# A nanobody against a transporter associated domain

The target was a protein from Eubacteriales that contains a transporter associated domain, and the sequence used may cover only one domain of it. The site lay mostly on its β-strands. The binder was a nanobody (VHH) of 116 residues.

Target sequence: EEDSIIKCEDNSYIVDGKVLIEDISEFLYIDIEDEHIDTIGGWAYAQLDSYPKVNDKFTYKNYEFTILKCNRKRINKLLIKNLSDK

Starting nanobody: EVKLVESGGGLVQPGGSLRLSCAASGSLVSKLQMGWYRQTPGKQRDLVADIFEIGFKNYGDSVKGRFTISRDNTKNTVYLQMNSLKPEDTAVYYCYGDDENDREYWGQGTQVTVSS

All structures were computed, and every verdict on binding is a prediction drawn from a modeled interface rather than a measurement. Numbering runs sequentially along each chain instead of following an antibody scheme. Each round mutated the parent, the best design so far, which was replaced only when a variant outperformed it.

## The CDR2 face

Round 1 combined Q33E, F56H and N58Y, and predicted affinity fell. In the parent, CDR1 residue Q33 had only grazed target K69 and K77. In CDR2, F56 had rested on target C8, I14 and L79, and N58 on target I14. Histidine may have been too polar for that hydrophobic patch, but the variant could not be placed reliably, and no single mutation could be blamed.

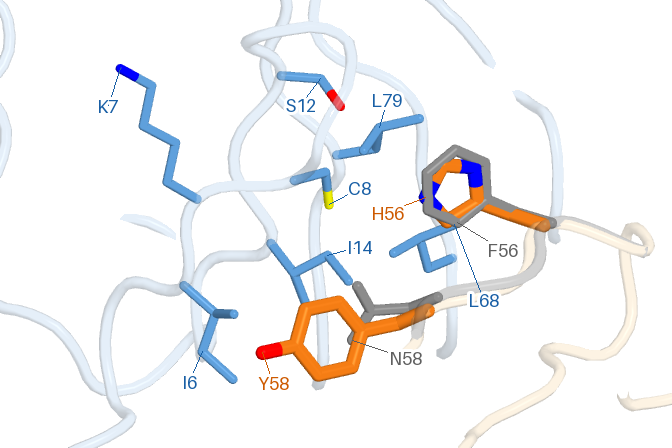
F56H and N58Y near target C8, I14, L68 and L79, with old side chains in gray, new ones in orange and target residues in blue. The close-ups each come from a single predicted structure, whose polar contacts are dashed; a bond that most other predictions lack is treated as absent in the text.

In round 2, F52L, E53D and D102A were predicted to bind far worse. F52 had covered target I14 and L68, and E53 had touched target V54. D102, in CDR3, had formed salt bridges with target K69 and R74 and a hydrogen bond with N76, none of which an alanine side chain can make. The model found no dependable pose.

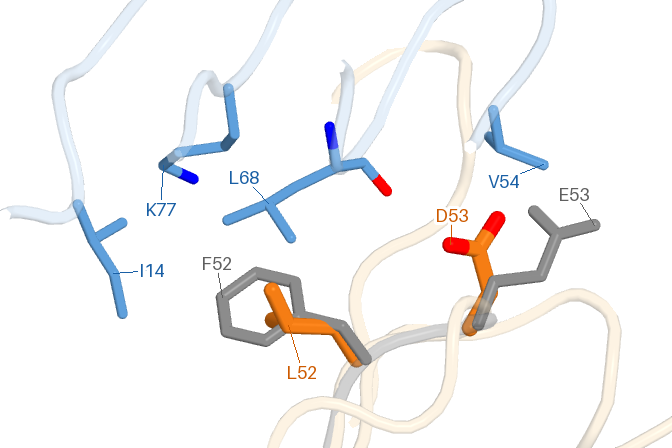
F52L and E53D overlaid on the parent's pose, near target I14, V54, L68 and K77.

Round 3 tested N58Y alone, which was computed to be unfavorable. Asparagine had lain against target I14, but the position of the tyrosine variant was uncertain, so contacts could not explain the loss.

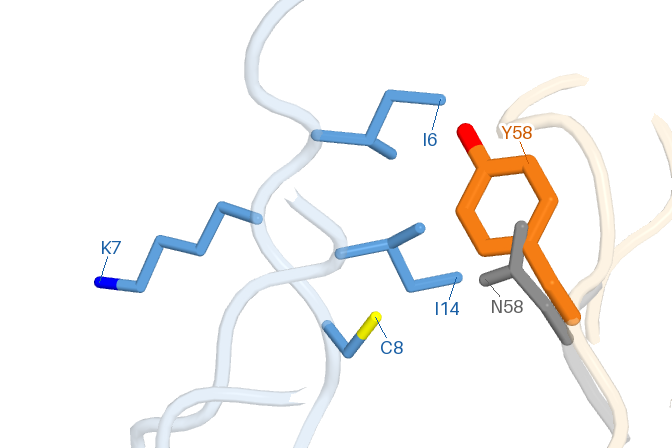
N58Y beside target I6, K7, C8 and I14.

## Around target K69 and L68

D98S, in round 4, brought a large predicted gain and became the parent. This CDR3 position exchanged a salt bridge with target K69 for a hydrogen bond to the same lysine. Binder Q33 also gained a hydrogen bond to target K69, and F56 reached target L68. A salt bridge is not automatically the better contact, because a confined carboxylate pays heavily to shed its water. The small, neutral serine may have avoided that cost and let its neighbors settle closer.

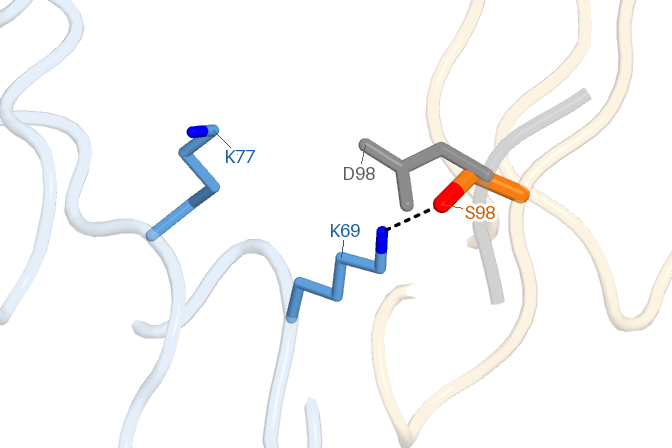
D98S next to target K69 and K77.

Round 5 introduced F52P, I54T and D102N, and predicted affinity dropped steeply. F52 had contacted target I14, L68 and K77, while binder I54 had sat against target V54, N55 and L68. No credible complex emerged. Losing the ring, making position 54 more polar or removing the charge that paired D102 with target K69 could each have contributed.

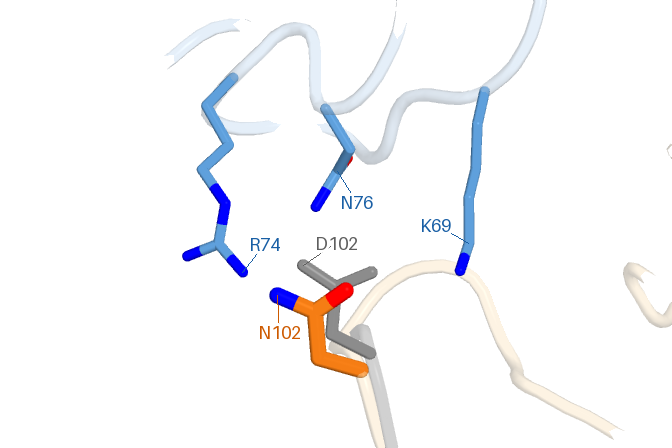
D102N superimposed on the parent's pose, near target K69, R74 and N76.

With F52I, I54V and E100Q, round 6 underperformed badly in silico, and its binding mode was unresolved. E100 had lain against target N71 and made a backbone hydrogen bond to it, which glutamine could in principle preserve. The other mutations shrank the side chains around target L68, suggesting that hydrophobic character without enough bulk was insufficient.

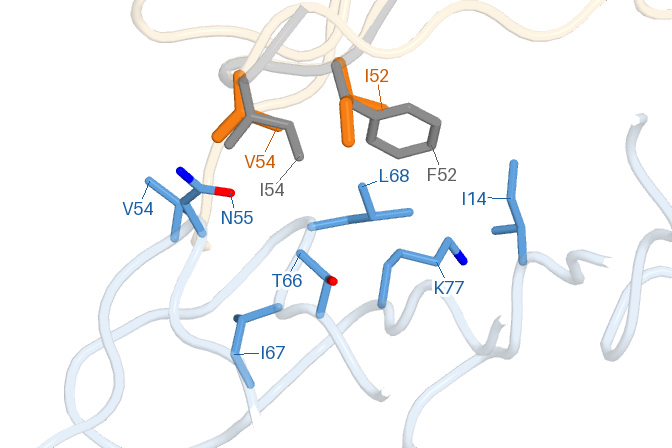
I54V and F52I overlaid on the parent's pose, near target I14, V54, N55 and L68.

## The patch around target I14

Round 7, with F56L, N58Q and D99S, gave a large predicted loss. L56 still touched target I14, L68 and L79 but no longer reached C8. Q58 kept the contact with target I14, and S99 kept the backbone hydrogen bond to target K69. Poorer coverage by leucine was one plausible cause, and the loss of negative charge near the lysine was another.

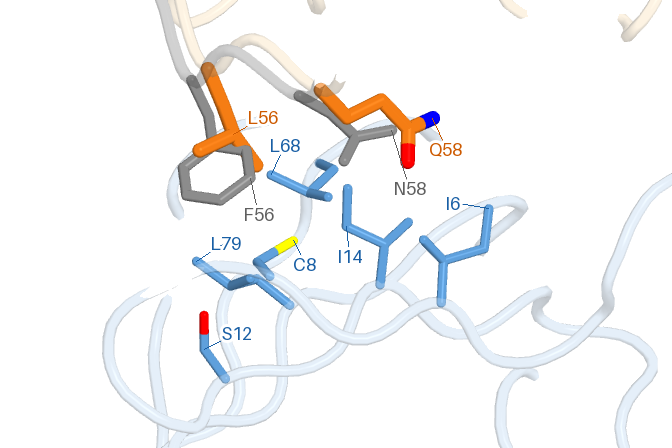
F56L and N58Q by target C8, I14, L68 and L79.

F52A, I54V and F56Y were computed to be strongly unfavorable in round 8. All of these positions had touched target L68, and the variant yielded no trustworthy pose. Trimming positions 52 and 54 probably left that leucine poorly covered, though the added hydroxyl at 56 could also have mattered.

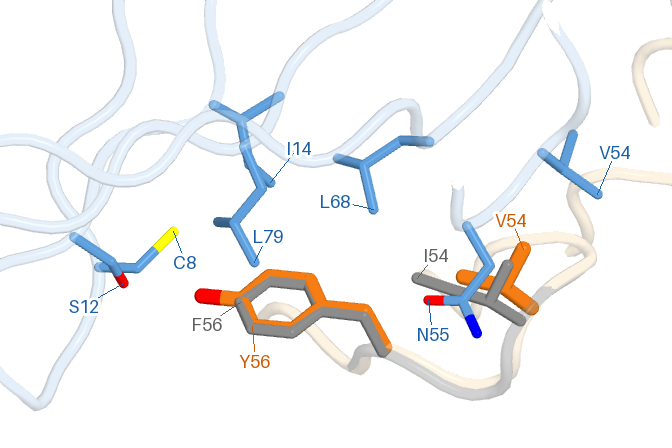
F56Y and I54V placed on the parent's pose, near target C8, I14, V54 and L68.

Round 9 tried N58Y alone on the S98 parent, and it was predicted to bind much worse. Tyrosine extended the contact from target I14 to I6 and C8 as well. The broader packing did not account for the result, a reminder that more contact need not mean higher predicted affinity.

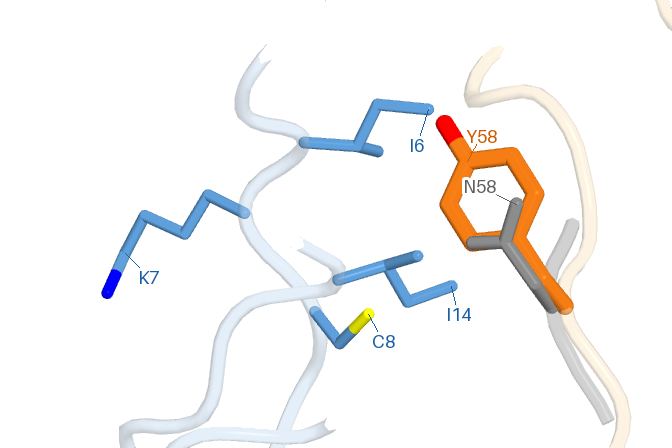
N58Y alongside target I6, C8 and I14.

In round 10, Q33E, N58Y and N101D raised predicted affinity, and all were carried forward. E33 replaced a hydrogen bond to target K69 with salt bridges to K69 and K77. Y58 again spanned target I6, C8 and I14, and D101 kept the asparagine's hydrogen bond to target N71. Since N58Y alone had lost in the predictions, added negative charge near the target's basic residues was a likely contributor, but neither acidic mutation was tested separately.

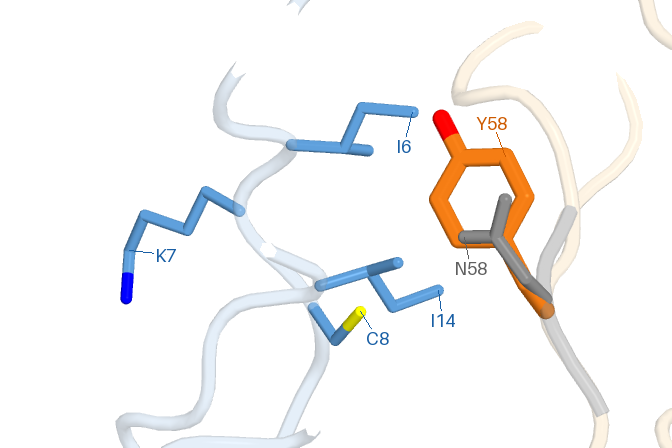
N58Y with target I6, K7, C8 and I14.

Y58G followed in round 11 and produced a predicted loss. Glycine gave up target I6 and C8 and scarcely reached I14. Binder I54 lost contact with target V54, framework K64 moved from target E9 to a hydrogen bond with the K7 backbone, and E33 gained packing on target K69. Tyrosine thus seemed more useful than glycine in this parent, although glycine's flexibility may also have unsettled the region.

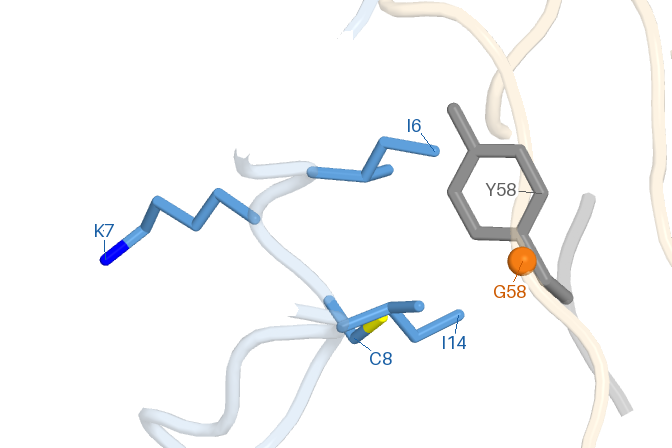
Y58G opposite target I6, C8 and I14.

Round 12 made L28T, E53T and F56H, and predicted affinity fell sharply. Position 28, in CDR1, had no lasting target contact before or after. T53 only brushed target V54 and L68, where E53 had packed against V54. H56 kept target I14 and L79 but lost C8 and L68, while binder Y58 slipped off target C8 and I14. The smaller, more polar ring may have loosened the whole patch.

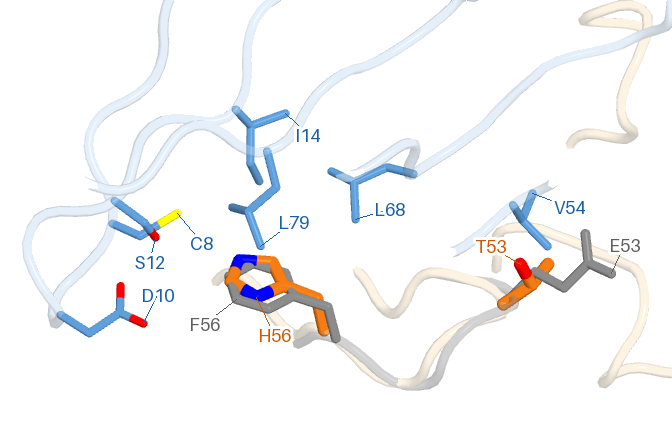
F56H and E53T near target C8, I14, V54, L68 and L79.

## CDR3 and the basic residues

S98V was predicted to bind far worse in round 13. Valine still touched target K69 but could not make serine's hydrogen bond. Together with round 4, this suggested that the position suited a small, uncharged polar group better than either a carboxylate or a branched hydrocarbon.

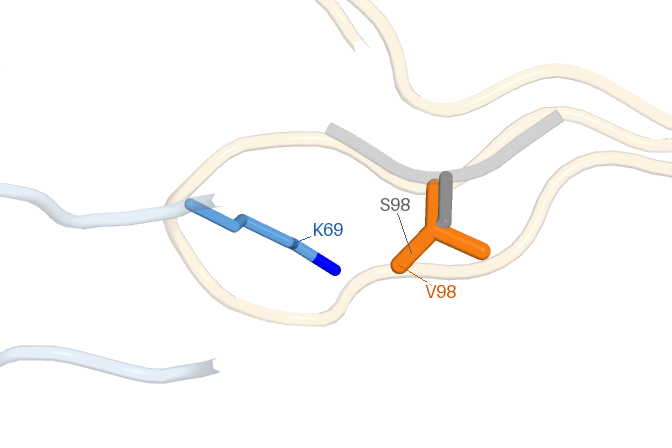
S98V against target K69.

Round 14's R103E left predicted affinity essentially unchanged and was not kept. Neither side chain made a persistent target contact, although binder D101 gained a backbone hydrogen bond to target R74. Extra negative charge away from the contact surface apparently offered little.

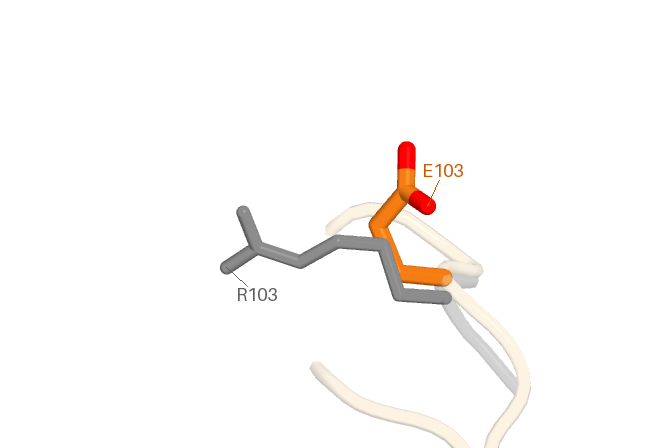
R103E, with no target residue close enough to be drawn.

In round 15, Y58F, S98D and D99E were computed to be highly unfavorable, and the complex could not be modeled with confidence. Y58 had covered target I6, C8 and I14, while the S98 side chain and D99 backbone had hydrogen bonded to target K69. Undoing the serine from round 4 was the likeliest cause, though the other mutations could not be cleared.

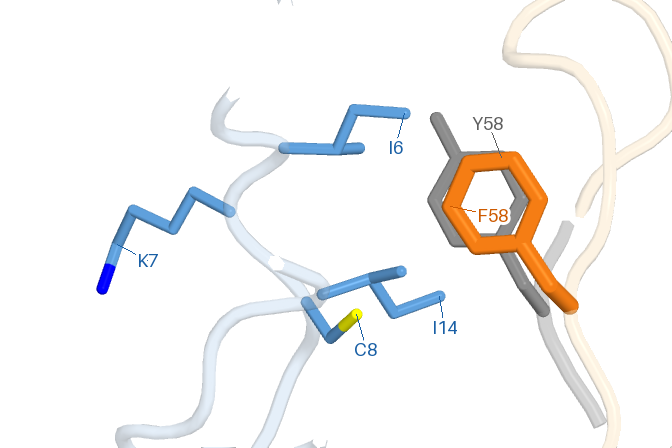
Y58F near target I6, C8 and I14.

F56Y, D101L and D102Y led to a steep predicted loss in round 16. Y56 kept the phenylalanine's packing and added a hydrogen bond to target D10, but L101 lost the hydrogen bond to target N71. Y102 lay across target K69, N71, R74 and N76 and bonded to the N71 and R74 backbone, giving up the salt bridges to K69 and R74. Binder E33 also lost target K77, Y58 lost target C8, and D99 lost its bond to target K69. The new contacts apparently could not make up for the lost charge pairing.

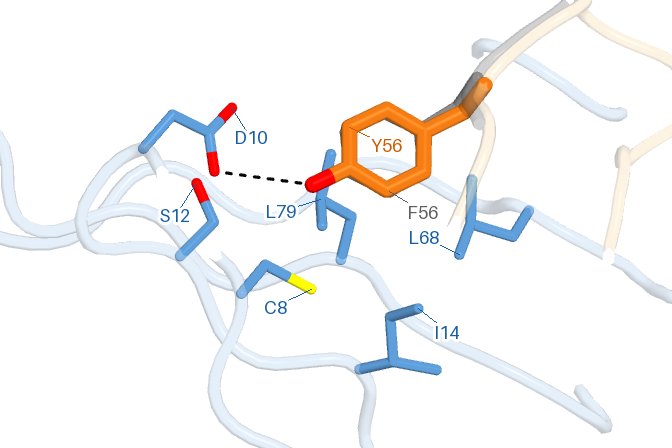
F56Y among target C8, D10, I14, L68 and L79.

## Target V54, L68 and their neighbors

Round 17 isolated E53T, which was predicted to bind about as well as the parent and was not adopted. Packing against target V54 dwindled to a light touch on V54 and L68. That contact seemed dispensable, pointing to F56H as the more probable source of the predicted loss in round 12.

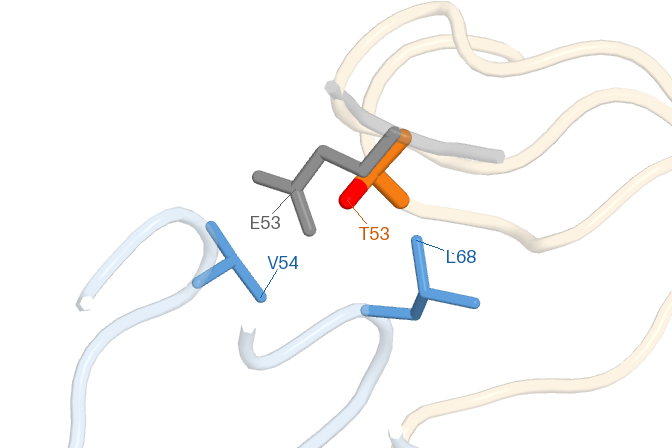
E53T beside target V54 and L68.

F52Y made no appreciable difference in silico in round 18, so phenylalanine stayed. Tyrosine preserved the packing on target I14 and L68, though binder E33 lost its salt bridge to target K77. The position seemed to tolerate a hydroxyl when the aromatic ring remained.

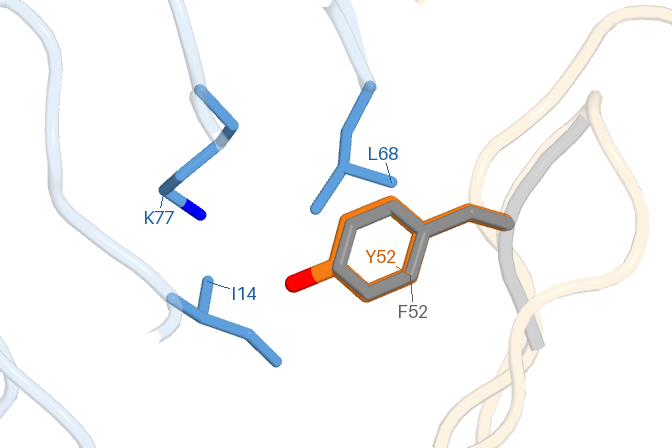
F52Y near target I14, L68 and K77.

Round 19 combined F52V, D99T and D102Y, and it underperformed by a wide margin in silico. No reliable pose was obtained. The mutations removed the ring over target I14 and L68, altered the residue whose backbone bonded to target K69, and took away the charge paired with target K69 and R74. Their separate effects could not be told apart.

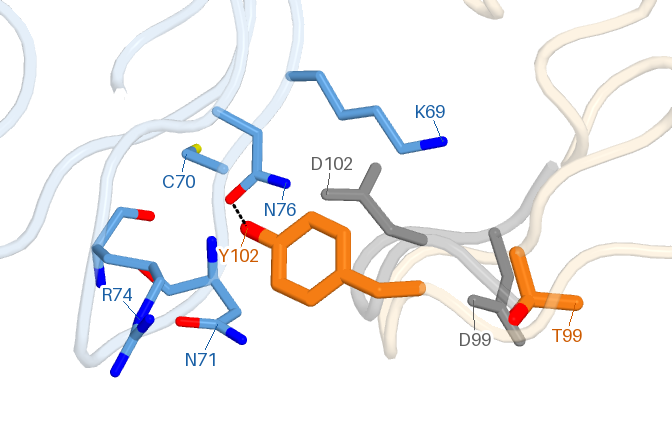
D102Y and D99T near target K69, N71, R74 and N76.

## What the target wants

The best design came from round 10 and carried Q33E, N58Y, D98S and N101D. It was predicted to bind far better than the start, with moderate confidence in the modeled interface.

Final nanobody: EVKLVESGGGLVQPGGSLRLSCAASGSLVSKLEMGWYRQTPGKQRDLVADIFEIGFKYYGDSVKGRFTISRDNTKNTVYLQMNSLKPEDTAVYYCYGSDEDDREYWGQGTQVTVSS

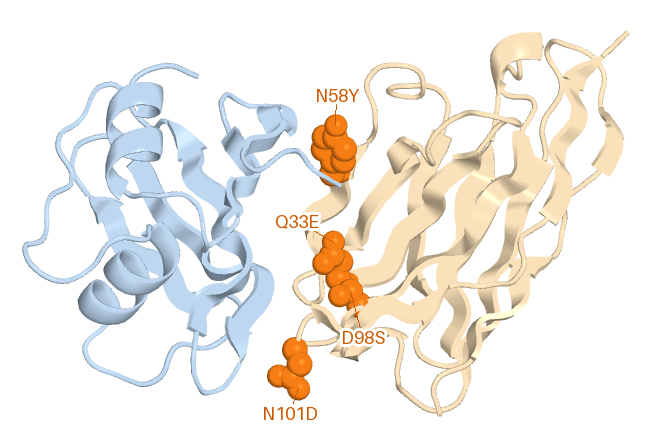
The final complex, with the target in pale blue, the binder in pale orange and side chains that differ from the start as orange spheres.

The predictions favored bulky hydrophobic CDR2 side chains over target C8, I14, V54, L68 and L79: phenylalanine or tyrosine at 52, isoleucine at 54 and phenylalanine at 56. Y58 extended that cover to target I6, but appeared in a predicted gain only alongside E33 and D101. Binder positions 53 and 103 tolerated the substitutions tried.

At target K69, N71, R74, N76 and K77, the predictions favored well-placed polar groups. E33 and D102 supplied salt bridges, D101 and the backbone of D99 and E100 supplied hydrogen bonds, and serine at 98 gave the clearest single predicted gain.

They argued against aspartate or valine at 98. On the weaker evidence of combined mutations, they also disfavored losing the ring at 52, shrinking 54, or replacing F56, D99 or D102.